Substitutions in an antibody Fv modelled against CheY

The starting design is an antibody Fv that sits with its binding loops against a patch of helices and adjoining loops on the chemotaxis protein CheY from Pseudomonas fluorescens. Every structure and outcome here is a computed prediction, and none has been tested experimentally.

Target sequence: MSKKSTRILIADEQHFSRLRIERWFNQLGYYRVAPVQNLEELLSLVEYGSEPIDLLVINAALGHGKLNLLDFCLDNRQLARVMIYDGQRAHLPVITGCAQQMVHVSHAVLPELPLIQRLMALVDPLRPSVGTVISVR

Starting design: VH: QVQLQQPGAELVKPGASVKLSCKASGYTFTKYDMHWVKQRPGRGLEWIGRIHTEVGYTAYNEKFKSKATLQVDKPSSTAYMQLSSLTSEDSAVYYCARHHRGRFHYFDYWGQGTTLTVSS VL: QAVVTQESALTTSPGETVTLTCRSSTGAVTAGHYPNWVQEKPDHLFTGLIGGASNRVPGVPARFSGSLIGDKAALTITGGQTEDEAIYFCALVYDDLWVFGGGTKLTVL

Numbering is sequential along each chain and follows no antibody scheme. Binder residues carry VH or VL, and residues without a chain label belong to CheY.

Y48 of CheY is surrounded by VH R50, VH H105, VL Y34, VL V93, VL D96 and VL W98. Its neighbour E47 meets VH H52, VH R101 and VH H105, with the like charge of VH D33 close by. In CDR-H2, VH Y57 lies against L39, E40 and L43, while VH V55 rests on K66 and L67. VH K31 forms a salt bridge with D75.

1. Combining VH Y32->F, VH H99->N, VH H105->Q and VL D96->E is predicted to weaken binding greatly. In the starting design, VH H105 in CDR-H3 hydrogen bonds to the E47 backbone and lies against E47 and Y48. VL D96 also contacts Y48, VH H99 only grazes it, and VH Y32 has no stable contact. The variant cannot be placed reliably, so losing the VH H105 ring is a plausible but unproven cause. The starting design remains the current lead.

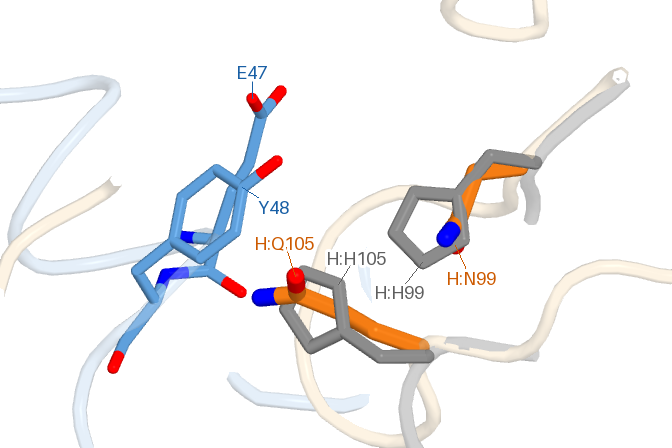
VH H105->Q and VH H99->N are overlaid on the earlier pose near E47 and Y48, with old side chains gray, new ones orange and target residues blue. Here and below, any dashes link polar atoms that lie close in one sampled model; the text counts only contacts that most of the models share.

2. VH V55->I, VH R103->Y, VL Y34->F and VL W98->R together are predicted to weaken binding sharply. The original residues touch K66 and L67 (VH V55), Q78 (VH R103) and Y48 (both VL aromatics). No dependable pose emerges. A charged arginine may be a poor replacement for tryptophan beside Y48, but the four effects cannot be separated, and the set is dropped.

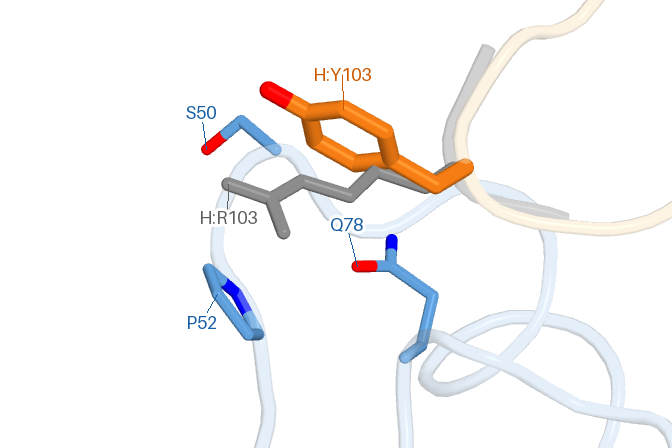
VH R103->Y is overlaid on the earlier pose with CheY S50, P52 and Q78.

3. The pair VH V55->A and VL D96->E is predicted to strengthen binding. The alanine in CDR-H2 only brushes L43 and K66, where valine rested on K66 and L67. In CDR-L3, glutamate keeps the Y48 contact and adds a hydrogen bond to S44, presumably through its longer reach. VH R50 loses its hold on Y48. Either substitution could account for the gain, and both enter the current lead.

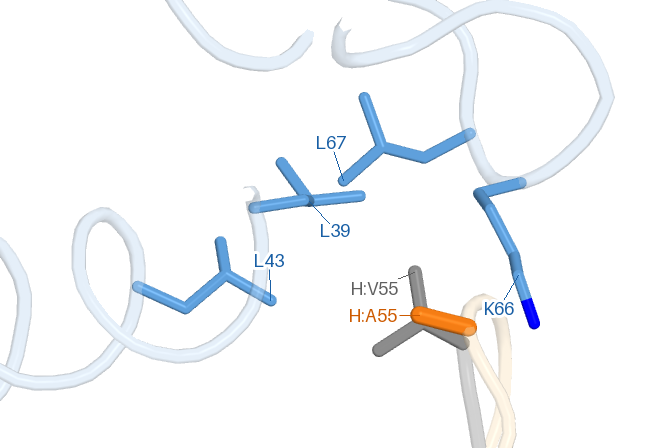
VH V55->A is shown with CheY L39, L43, K66 and L67.

4. With VH A55->D and VH Y57->N, binding is predicted to weaken greatly. In the current lead, the VH Y57 ring covers L39, E40 and L43, and VH A55 sits at the edge of L43. The new contacts are uncertain, but small polar groups probably suit these leucines poorly. Neither substitution is kept.

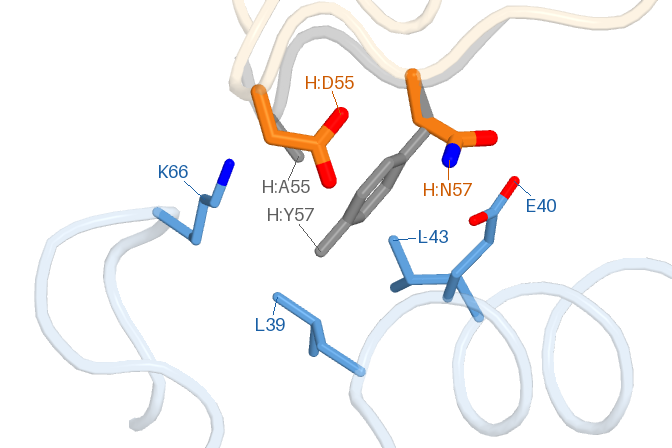
VH Y57->N and VH A55->D are overlaid on the earlier pose near CheY L39, E40, L43 and K66.

5. The set VH A55->L, VH T58->W, VH G102->P and VH F104->L is predicted to weaken binding severely. Beforehand, VH A55 grazes L43 and K66, VH T58 grazes E40, VH G102 grazes E47 and N76, and VH F104 has no persistent contact. Added bulk or a proline constraint on CDR-H3 might disturb the fit, though there is no trustworthy pose to confirm it. The current lead stands.

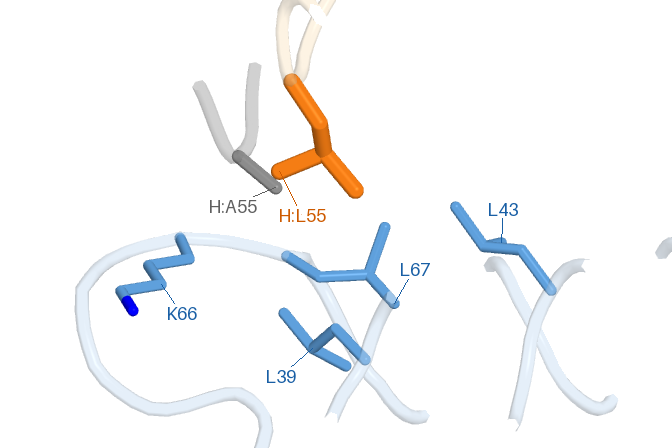
VH A55->L is shown with CheY L39, L43, K66 and L67.

6. On its own, VH H52->Y is predicted to weaken binding greatly. This CDR-H2 histidine makes only glancing contact with L43 and E47 in the current lead, yet the tyrosine variant has no reliable placement. Such light contacts do not explain the loss, although the larger ring may lack room. Histidine stays.

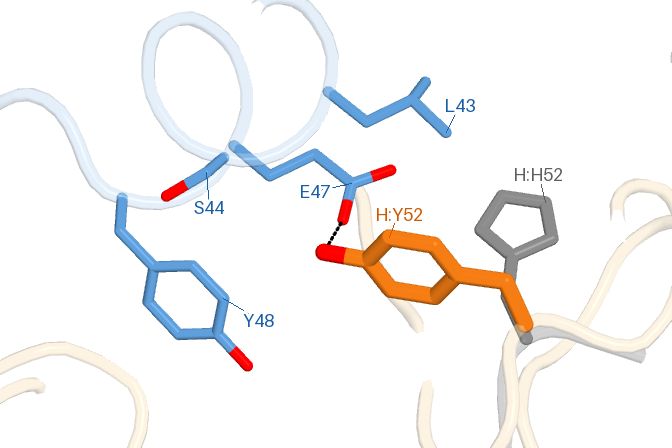
VH H52->Y is shown with CheY L43, S44, E47 and Y48.

7. Together, VH K31->R, VH G102->I, VH F104->V and VL Y34->N are predicted to weaken binding. VH R31 preserves the D75 salt bridge, VH I102 skims D75, N76 and R77, and VH 104 still makes no steady contact. VL N34 gives up the tyrosine's packing on Y48 and its hydrogen bonds to the Y48 and G49 backbone. VL V93 also leaves Y48, while VH D33 and VH R50 gain hydrogen bonds to it. The missing ring is a likely contributor, though not isolated here, and the current lead is unchanged.

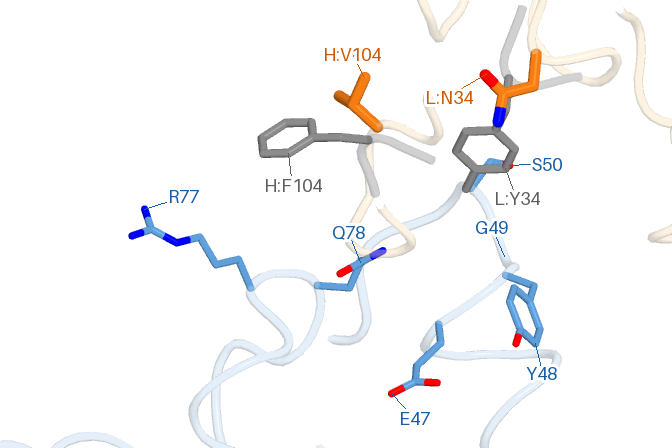
VL Y34->N and VH F104->V are shown with CheY E47, Y48, G49, S50, R77 and Q78.

8. VL Y34->F alone is predicted to strengthen binding. Phenylalanine in CDR-L1 still lies against Y48 but cannot hydrogen bond to the Y48 and G49 backbone. The ring therefore seems to be the useful part, and the hydroxyl's bonds may not repay the cost of removing it from water. This substitution, also present in the unsuccessful set of trial 2, joins the current lead.

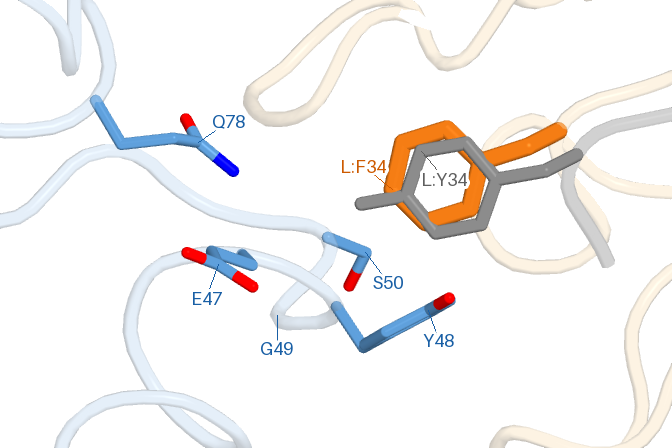
VL Y34->F is shown with CheY E47, Y48, G49, S50 and Q78.

9. Binding is predicted to weaken sharply with VH Y57->F, VH R101->N, VH H105->L and VL V93->S. The old residues cover L39, E40 and L43 (VH Y57), E47 (VH R101 and VH H105) and Y48 (VH H105 and VL V93). The variant's pose is unresolved. Leucine cannot reproduce the histidine's side-chain hydrogen bonding, which is one possible cause among several. None of the four is carried forward.

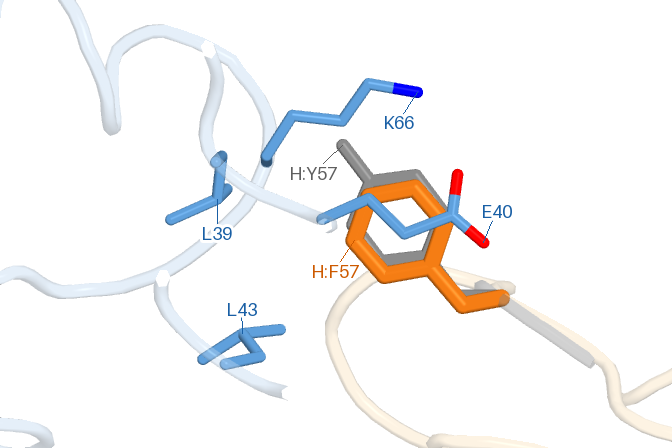
VH Y57->F is overlaid on the earlier pose near CheY L39, E40, L43 and K66.

10. Combining VH K31->R, VH E54->G, VH Y57->F and VH H100->R is predicted to strengthen binding. In CDR-H1, VH R31 bridges to both D71 and D75, where lysine reached only D75. VH R100 adds a salt bridge to D75 from a position that had no stable contact. VH G54 gives up glutamate's contacts with L67 and the N68 backbone and just grazes G65 and K66, while VH F57 still covers L39, E40 and L43. The pose shifts, and the backbones of VH R103 and D75 form a hydrogen bond. Better pairing with the acidic helix plausibly drives the gain, but no substitution is isolated. All four enter the current lead.

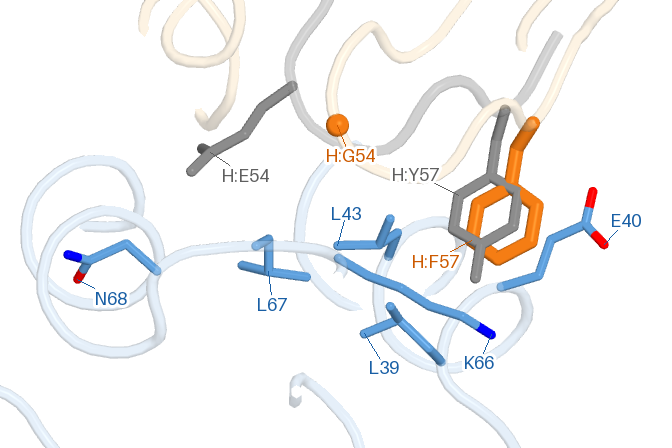
VH Y57->F and VH E54->G are shown with CheY L39, E40, L43, K66, L67 and N68.

11. VL E96->A is predicted to leave binding essentially unchanged. Alanine loses the hydrogen bond and packing with S44 but still touches Y48. Meanwhile VH R50 and VL W98 gain hydrogen bonds to Y48, which may compensate. The S44 bond appears dispensable, although the current lead retains glutamate.

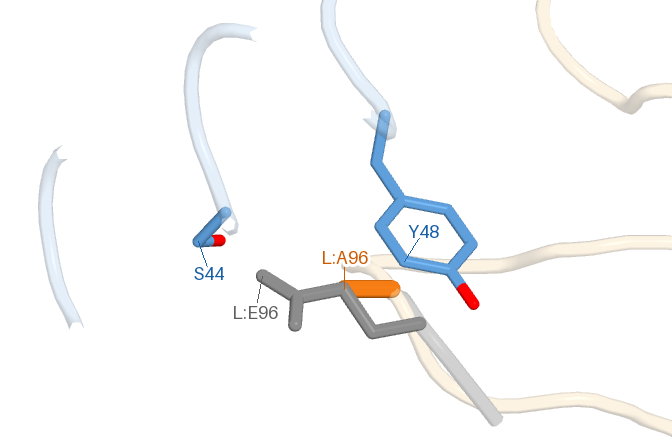
VL E96->A is shown with CheY S44 and Y48.

12. The single substitution VH G102->H is predicted to weaken binding greatly. Histidine presses against D75 and N76, which glycine only skimmed. However, the salt bridges from VH R31 to D71 and from VH R100 to D75 disappear, as does the packing of VH A55 on K66. A side chain at this point in CDR-H3 seems to displace more valuable contacts, and glycine stays.

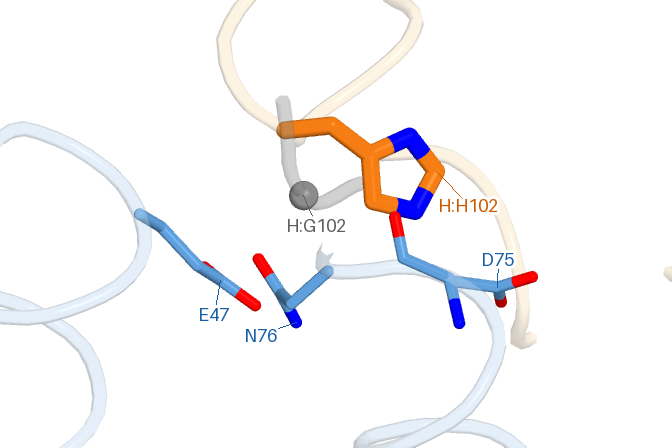
VH G102->H is shown with CheY E47, D75 and N76.

13. With VH R31->K, VH R101->N, VH F104->D and VL E96->P, binding is predicted to weaken severely. VH N101 hydrogen bonds to E47, which arginine only grazed, and VH D104 trades packing on D75 for a salt bridge with R77. Against this, VH K31 keeps D75 but loses D71, and VL P96 leaves S44 and Y48. In the shifted pose, VH R103 loses its backbone bond to D75 and VH H105 comes off Y48. The new polar contacts apparently cannot offset these losses, and the current lead stands.

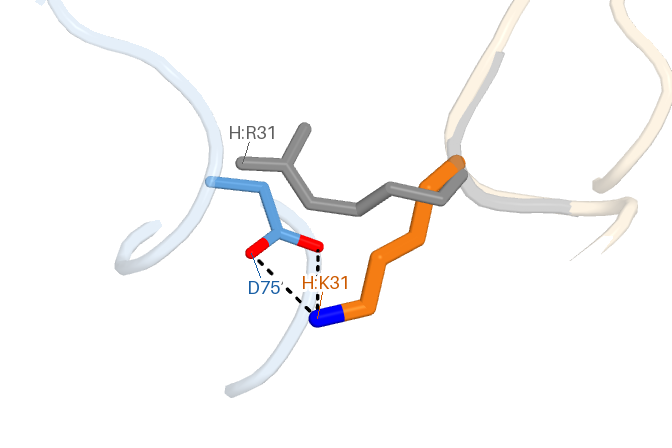
VH R31->K is shown beside CheY D75, with the old binder overlaid on the new pose.

14. VL F34->Q is predicted to weaken binding by a wide margin. Glutamine scarcely reaches Y48, against which phenylalanine packed. The pose moves, and VH D33 and VH R50 gain hydrogen bonds to Y48, but VH R31 no longer packs against D71, VH A55 leaves K66 and VH R100 loses its D75 bridge. In keeping with trials 7 and 8, a ring here seems to help seat the Fv. Phenylalanine is retained.

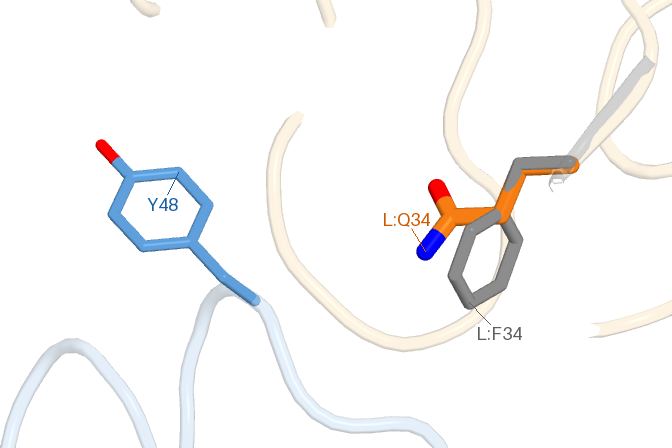
VL F34->Q is shown beside CheY Y48, with the old binder overlaid on the new pose.

15. With VH G102->S, binding is predicted to weaken. Serine turns a glancing contact with N76 into a hydrogen bond, but the same salt bridges and K66 packing are lost as in trial 12. The penalty is smaller than for histidine, yet it suggests that even a small side chain interferes, through crowding or reduced backbone freedom. The current lead keeps glycine.

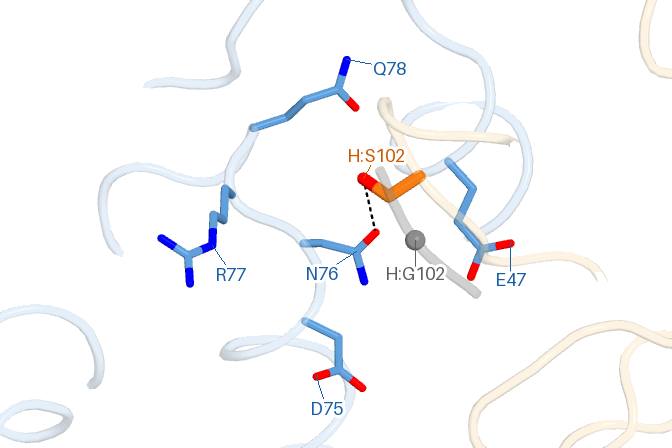
VH G102->S is shown with CheY E47, D75, N76, R77 and Q78.

The best design overall comes from trial 10 and is predicted to bind far more strongly than the starting design, with a confidently modelled interface. It carries VH K31->R, VH E54->G, VH V55->A, VH Y57->F, VH H100->R, VL Y34->F and VL D96->E.

Final design: VH: QVQLQQPGAELVKPGASVKLSCKASGYTFTRYDMHWVKQRPGRGLEWIGRIHTGAGFTAYNEKFKSKATLQVDKPSSTAYMQLSSLTSEDSAVYYCARHRRGRFHYFDYWGQGTTLTVSS VL: QAVVTQESALTTSPGETVTLTCRSSTGAVTAGHFPNWVQEKPDHLFTGLIGGASNRVPGVPARFSGSLIGDKAALTITGGQTEDEAIYFCALVYDELWVFGGGTKLTVL

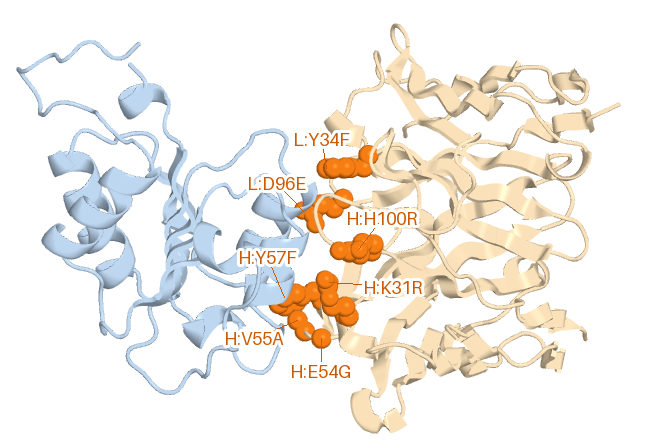
The whole final complex shows CheY in pale blue and the Fv in pale orange, with side chains that differ from the start as orange spheres.

The predictions favor a binder that holds three parts of CheY at once. Around Y48, they favor an aromatic ring at VL 34, with phenylalanine ahead of tyrosine, while VL 96 accepts glutamate or alanine. VL V93 and VH H105 complete this cluster, though neither is tested alone. At the acidic D71 and D75, the favored design uses arginines at VH 31 and VH 100, supported by backbone hydrogen bonding from VH R103 and packing from VH F104. Over L39, E40 and L43 it places a ring at VH 57, with histidine at VH 52 and small residues at VH 54 and VH 55 nearby. Evidence for the arginines and for VH 54, VH 55 and VH 57 comes only from combined substitutions.

The clearest things to avoid are tyrosine at VH 52, a polar amide in place of the VL 34 ring, and replacement of glycine at VH 102. In these models, an added local contact is a poor trade when it costs the salt bridges to D71 and D75.